User: The target is a single-stranded DNA-binding protein from Eggerthellaceae.

Target sequence: MKQFTMDGWVTGGRLDRRKTATGREVVSFGFNSPSNRKNGQTGEWESVPQFFDCEYWSRSDRDFRVDLIAPSARLVLCGEPKYEEWQAKDGSKRSKVVFAVRELWAVEQRSRQQPQPAEDGGVYDKDIPF

Starting minibinder: SEYNKAVIPFLLRNGARVVLAYSDDYEELRRYAEEFLRDFEIIEAGEEENELTYLVRTDEGLARVIFERKNGKAYLSAEPVDQ

Modelled complex:
């Protein structure tokens, strides 16, 4: 069994939504799930960005989850790491790990738990319907 | 989904409420909620006009699952039980 669970934020620079020939929607996106590390010089804990390449395939035409994947959205992701190989135009073999998201949930923010994105950059606020 | 139990450790560790699903089709979401709840031991349930609440027990602690209707949509959410 190969499985991951991580929480973090959708990064904006790598978000791509497309429809396949079968009409399914796929969302490719970057995701930052930070780690905590003790700084060897200051002795203080710091947040260290950890970036992952993720993809989500819609389950249906009405899959609300596709719309939750937006820049700066805070999500919980579950799924499987997937190893991909291809041959580049120069003939060289290339590979990467893609985190295939099978389930995701949106995190509601309380005012003191984390900095808010720009005032309309997050998916959620208590007054925004899902 | 086989991942449903994964949300509980997160919300307990972070004191966070999450939206599990929503739909403008009440019966679709009700079936989803029943499927989600099947993975958990329900120790208490409550009902109000527009809201059903379920207290669920897990190895990590207690969580509340909330099925509610508002603004023409149905929502399923989960949150830690606060002390």
């Amino acid at each position: 069994m190969k499985q991951f669970t991580m929480d973090g934020w959708v990064t904006g620079g790598r978000l791509d939504r497309r429809k396949t020939a079968t009409g399914r929607e796929v969302v490719s996106f970057g995701f930052n799930s930070p780690s905590n590390r003790k700084n060897g010089q200051t002795g203080e804990w710091e947040s260290v960005p950890q970036f992952f390449d993720c993809e989500y395939w819609s389950r249906s035409d009405r899959d609300f989850r596709v719309d939750l994947i937006a820049p700066s959205a805070r999500l919980v992701l579950c799924g499987e790491p997937k190893y991909e190989e291809w041959q580049a135009k120069d003939g060289s073999k290339r590979s990467k790990v893609v985190f295939a998201v099978r389930e995701l949930w949106a995190v509601e923010q309380r005012s003191r738990q984390q900095p808010q994105p720009a005032e309309d950059g997050g998916v959620y606020d208590k007054d925004i319907p899902f | 989904s086989e991942y449903n139990k994964a949300v509980i450790p997160f919300l307990l560790r972070n004191g966070a409420r999450v939206v599990l699903a929503y739909s403008d089709d009440y019966e679709e979401l009700r079936r989803y909620a029943e499927e989600f709840l099947r993975d958990f031991e329900i120790i208490e349930a409550g009902e109000e006009e527009n809201e059903l609440t379920y207290l669920v027990r897990t190895d990590e602690g207690l969580a509340r699952v909330i099925f509610e209707r508002k603004n023409g949509k149905a929502y399923l959410s989960a949150e830690p039980v606060d002390q």

Expert: Every structure and every effect on binding here is a computational call from a modelled interface, not a measurement.

User: After L20V+D25E, does the binder bind the target more or less avidly?

Expert: Less avidly, the predictions suggest. The binder's L20, on strand 1, rests against the target's W105, while D25, in a loop, only grazes the target's R62. The variant cannot be placed reliably, so its contacts are unknown. Valine may be too short to reach the tryptophan, but either mutation could be responsible.

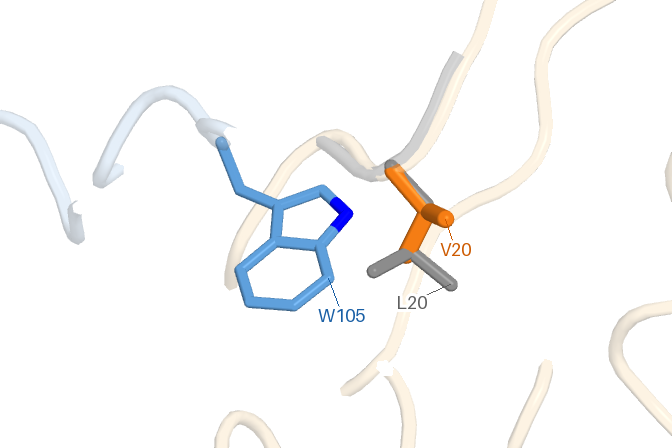
L20V near the target's W105, laid onto the earlier pose, with the old side chain gray, the new one orange and target residues blue. In every panel, a dashed line is a polar contact in that particular model; the text goes by what most predictions agree on, which may be fewer bonds.

User: True or false: compared with the starting design, Y22K+Y32Q changes binding very little.

Expert: False; predicted binding deteriorates sharply. The binder's Y22, on strand 1, lies against the target's F64, and Y32, on helix 2, hydrogen-bonds to the target's R65. No dependable pose emerges for the variant. Lysine may suit a phenylalanine neighbor poorly, and glutamine may fall short of tyrosine's reach.

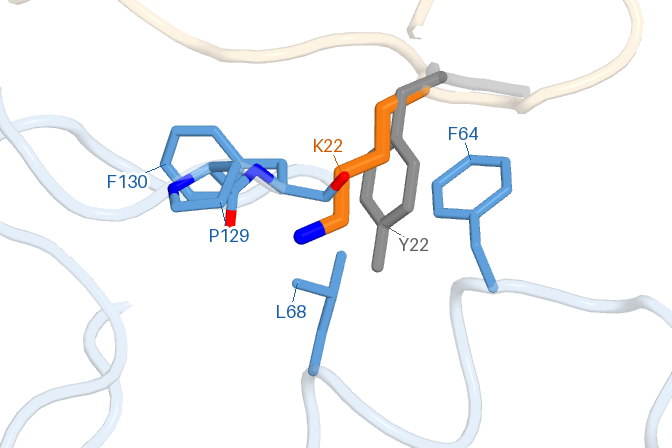
Y22K laid onto the earlier pose, with the target's F64, L68, P129 and F130.

User: Were the binder to carry E2M+Y22I, how would it fare against the target?

Expert: Likely better than the starting design, so this becomes the best design so far. The pose shifts, and I22 keeps the contact with the target's F64 that tyrosine made. On helix 1, E2 has no consistent partner, whereas M2 brushes the target's Q3. A compact hydrophobic side chain may fit better beside F64, though neither mutation is tested alone.

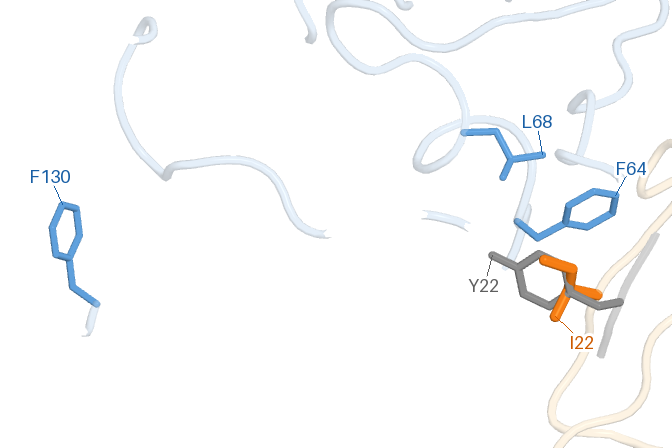
Y22I with the target's F64, L68 and F130.

User: Can you tell me how binding shifts, if at all, when V7R+A16G is added?

Expert: It shifts far downward in the predictions. The binder's V7, on helix 1, sits against the target's W105, which arginine hardly reaches. In a loop, G16 loses alanine's faint contact with the target's V107. The binder moves, gaining contact with the target's L68, but its Y3 leaves the target's C78, G79 and E103. A long, charged side chain plausibly disrupts the hydrophobic fit at W105.

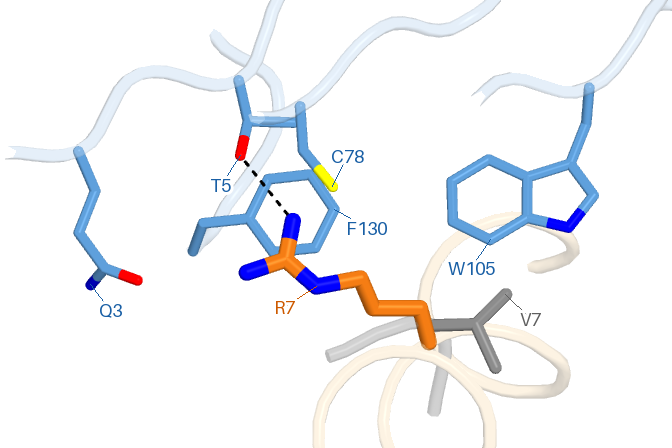
V7R with the target's Q3, T5, C78, W105 and F130.

User: After Y3L+L20P, is binding more or less avid?

Expert: Much less avid, going by the model. The binder's Y3, on helix 1, nestles among the target's Q3, C78, G79, R102 and E103, and L20 meets the target's W105. The variant's placement is too uncertain to read contacts from. Leucine lacks tyrosine's ring and hydroxyl, and proline tends to break strands, so both are suspects.

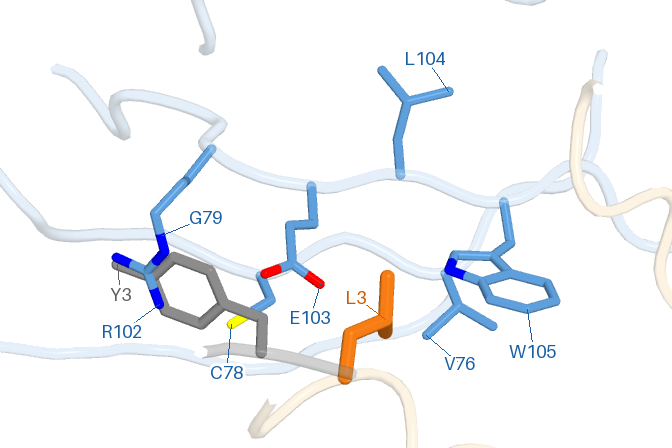
Y3L with the target's V76, C78, G79 and R102 through W105.

User: True or false: Y3M+A16P makes little difference to the best design so far.

Expert: False; computed binding falls steeply. In a shifted pose, M3 holds none of tyrosine's contacts, although P16 now leans on the target's V107 where alanine only skimmed it. Flexible methionine seems a poor substitute for the aromatic ring, but proline may also strain the loop.

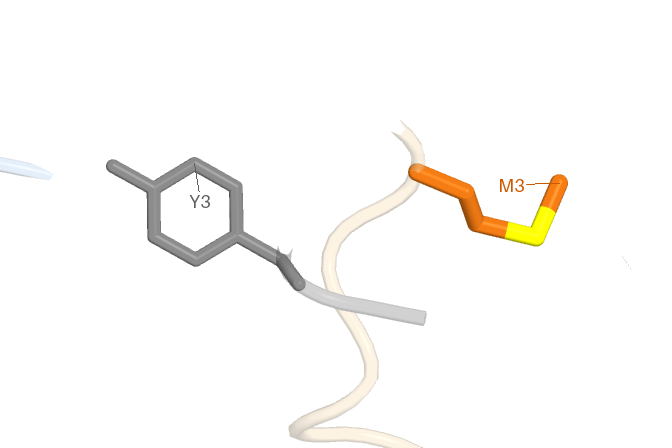
Y3M, with the old binder laid onto the new pose and no target residue near enough to draw.

User: How would the binder fare with L52V+F67V?

Expert: It is predicted to bind better, and both mutations join E2M+Y22I in the best design so far. These binder positions, on strands 3 and 4, make no stable target contact before or after, so direct contacts don't explain the gain. Smaller side chains may let the fold settle differently. The pose does change: the binder's A6 and F10 reach the target's W105, and its Y3 trades the target's C78, G79 and R102 for R65.

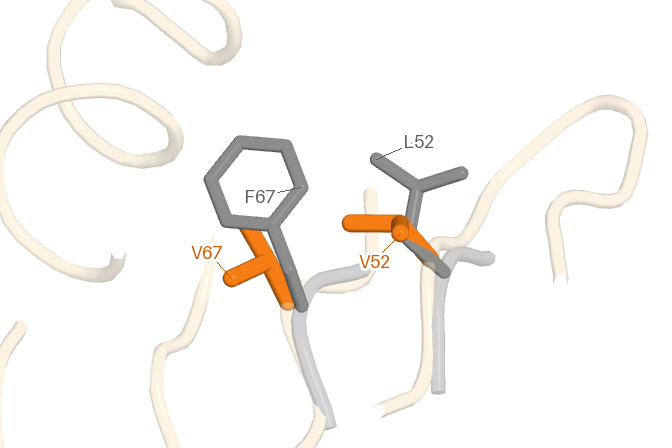
L52V+F67V, with the old binder laid onto the new pose and no target residue within drawing range.

User: Which way, if any, does binding move with F10V+S23D?

Expert: Steeply downward, as modelled. The binder's F10, on helix 1, spans the target's V76, W105 and V107, whereas valine reaches only D7 and V76. On strand 1, S23 touches the target's F64 and aspartate does not. The binder shifts, and its A6 also leaves W105. This hydrophobic patch probably needs a large side chain, though the added charge could hurt too.

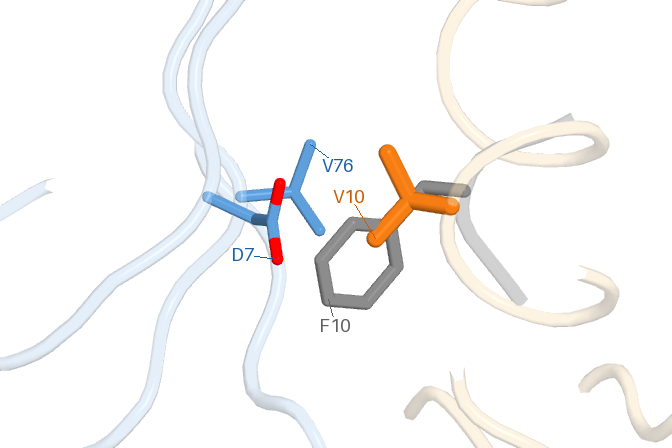
F10V with the target's D7 and V76, the old binder laid onto the new pose.

User: Does L20F+I22A make the binder more or less avid?

Expert: Far less avid, the model suggests. F20 gives up leucine's contact with the target's W105 and merely grazes R65 and L68. A22 keeps the backbone hydrogen bond that I22 now makes with the target's F64, and still touches D67, but loses L68. The altered pose also brings the binder's D24 close to the target's D67, where like charges may repel. Position 20 may be overfilled and position 22 underfilled.

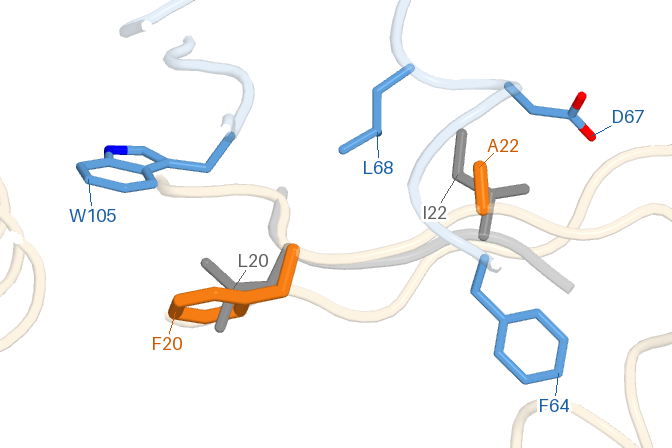
I22A and L20F with the target's F64, D67, L68 and W105.

User: True or false: V18I+E28Q leaves binding much as it is.

Expert: False; a large loss is predicted. The binder's V18, on strand 1, contacts the target's W105, while isoleucine just brushes A106. On helix 2, E28 lies against the target's F64 and forms a salt bridge with R62; neutral glutamine keeps only F64. The binder's A6 and F10 also slip off W105. Either the lost charge pair or the extra bulk could be to blame.

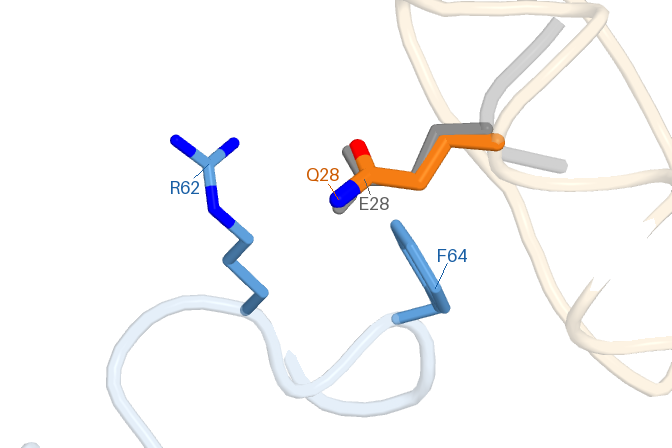
E28Q with the target's R62 and F64.

User: Were the binder to carry R17Q+A21Y, how would it compare with the best design so far?

Expert: Likely on par, so neither mutation is kept. Both sit on strand 1. Q17 loses arginine's salt bridge with the target's E108 but retains the backbone hydrogen bond, and Y21 touches the target's F64 as alanine did. The salt bridge may be dispensable, unless tyrosine compensates. The binder's A6 and F10 leave the target's W105 here too, so that loss alone need not be costly.

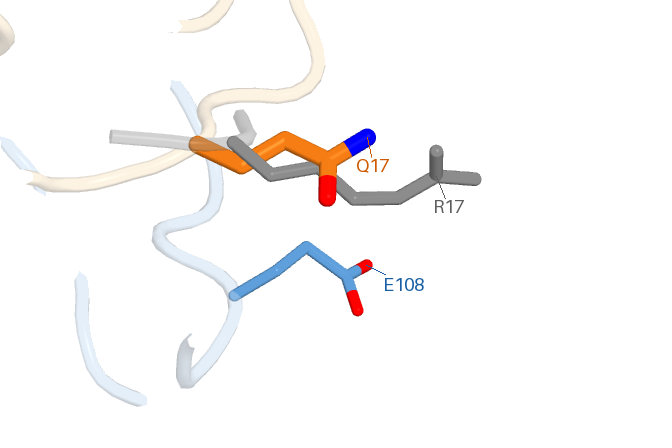
R17Q with the target's E108.

User: How does binding shift, if at all, with S1D+Y32Q?

Expert: The prediction shifts strongly downward. At the binder's N-terminus, D1 loses serine's light touch on the target's E103, which might repel it. Y32 now rests on the target's F64, and glutamine finds no lasting partner as the pose moves. Both variants containing Y32Q fare badly, which points toward the aromatic ring without isolating it.

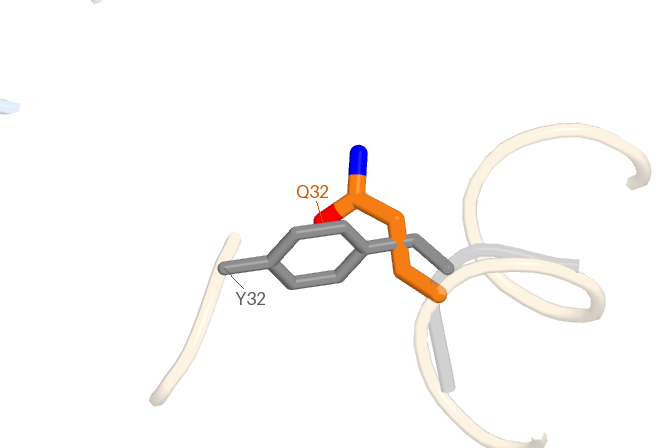
Y32Q, with the old binder laid onto the new pose and no target residue close enough to show.

User: After N14Y+S23G, does the binder hold the target more or less avidly?

Expert: Apparently neither; predicted binding looks unchanged, and the mutations are not carried forward. Position 14, on helix 1, has no regular target contact with either side chain. Glycine at 23 weakens serine's contact with the target's F64, and the binder's Y3 leaves the target's R65. Serine's side chain therefore seems to contribute little, suggesting that the earlier F10V+S23D loss comes from F10V or the aspartate itself.

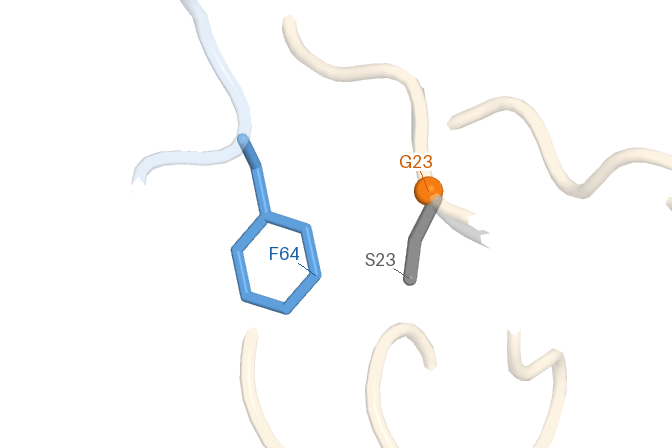
S23G with the target's F64.

User: True or false: P9R+L12F changes binding very little.

Expert: False; modelled binding improves, and this becomes the best design so far. Neither helix 1 position engages the target consistently, before or after, so the contacts offer no explanation. Removing proline may steady the helix that presents Y3, V7 and F10, or phenylalanine may fill the binder's core better.

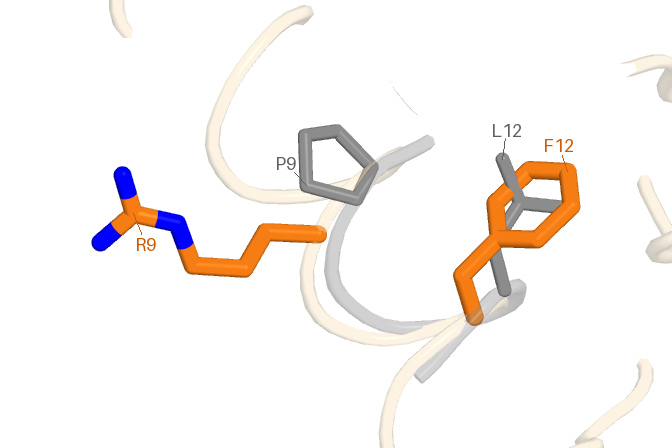
P9R+L12F, with no target residue near enough to draw.

User: How would the binder fare with Y3F+D24V?

Expert: Likely far worse than the best design so far. The binder's Y3 touches the target's R65, E103 and W105 and hydrogen-bonds to the backbone of L104. Phenylalanine, lacking the hydroxyl, loses that bond and sits by C78, R102 and W105. In the loop after strand 1, valine removes D24's salt bridge with the target's R62. The binder's A6, F10 and V18 also leave W105. Either polar interaction may help hold the pose.

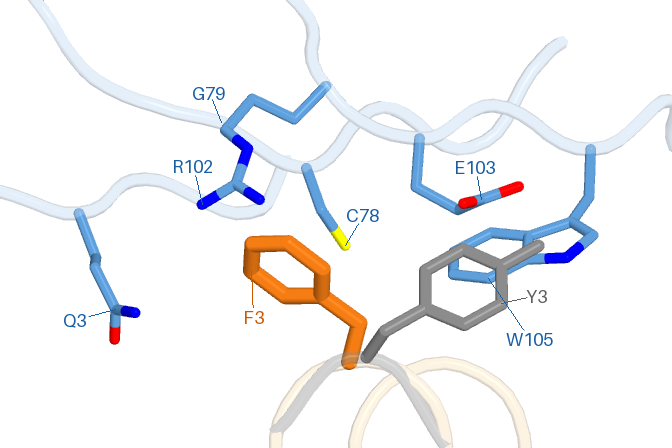
Y3F with the target's Q3, C78, G79, R102, E103 and W105, the old binder laid onto the new pose.

User: Can you tell me how binding shifts with I22W+S77V?

Expert: It shifts downward in the model. W22 touches the target's F64 but loses isoleucine's backbone hydrogen bond to it, along with the contacts to D67 and L68. Position 77, on strand 5, has no persistent target contact either way. The binder's Y3 also loses its bond to the target's L104. Tryptophan is probably too bulky here, though S77V may contribute.

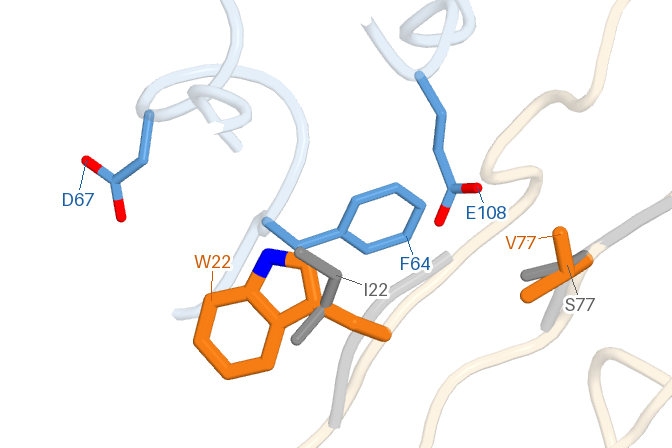
I22W+S77V with the target's F64, D67 and E108, the old binder laid onto the new pose.

User: Which design comes out best overall, and what does this target want from a binder?

Expert: The best carries E2M+P9R+L12F+Y22I+L52V+F67V. It is predicted to bind far better than the start, with a confidently modelled interface.

Final sequence: SMYNKAVIRFLFRNGARVVLAISDDYEELRRYAEEFLRDFEIIEAGEEENEVTYLVRTDEGLARVIVERKNGKAYLSAEPVDQ

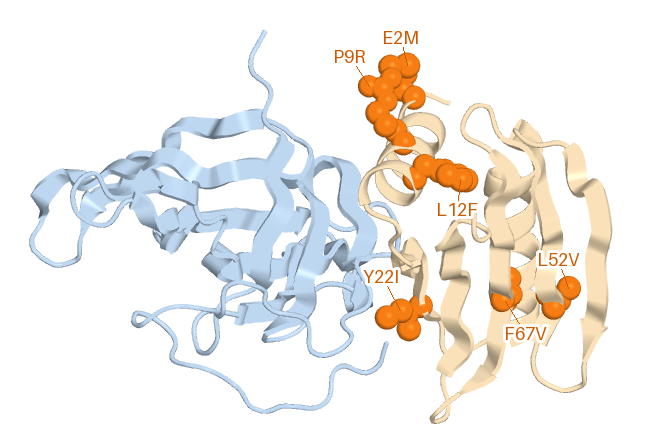
The whole final complex, with the target pale blue, the binder pale orange and side chains that differ from the start as orange spheres.

Because the mutations come in pairs, single-position preferences are inferences. The predictions favor a hydrophobic surface around the target's W105, supplied by the binder's Y3, A6, V7, F10, V18 and L20. Position 3 appears to want tyrosine, with both ring and hydroxyl, and position 10 a large aromatic that also covers the target's V76 and V107. Valine at 7 and 18 and leucine at 20 fare better than the replacements tried.

Around the target's F64, D67 and L68, they favor a medium, branched hydrophobic residue at binder position 22, with Y32 against F64 and acidic D24 and E28 facing the target's R62. Strand 1 adds backbone hydrogen bonds from R17, V19 and I22 to the target's E108, A106 and F64, so proline there is best avoided. Also disfavored are charge at 7 or 22, a tiny or very bulky residue at 22, and loss of the acids near R62. Positions 14, 17 and 21 look more tolerant, and mutations away from the interface can help, possibly by settling the fold that presents these side chains.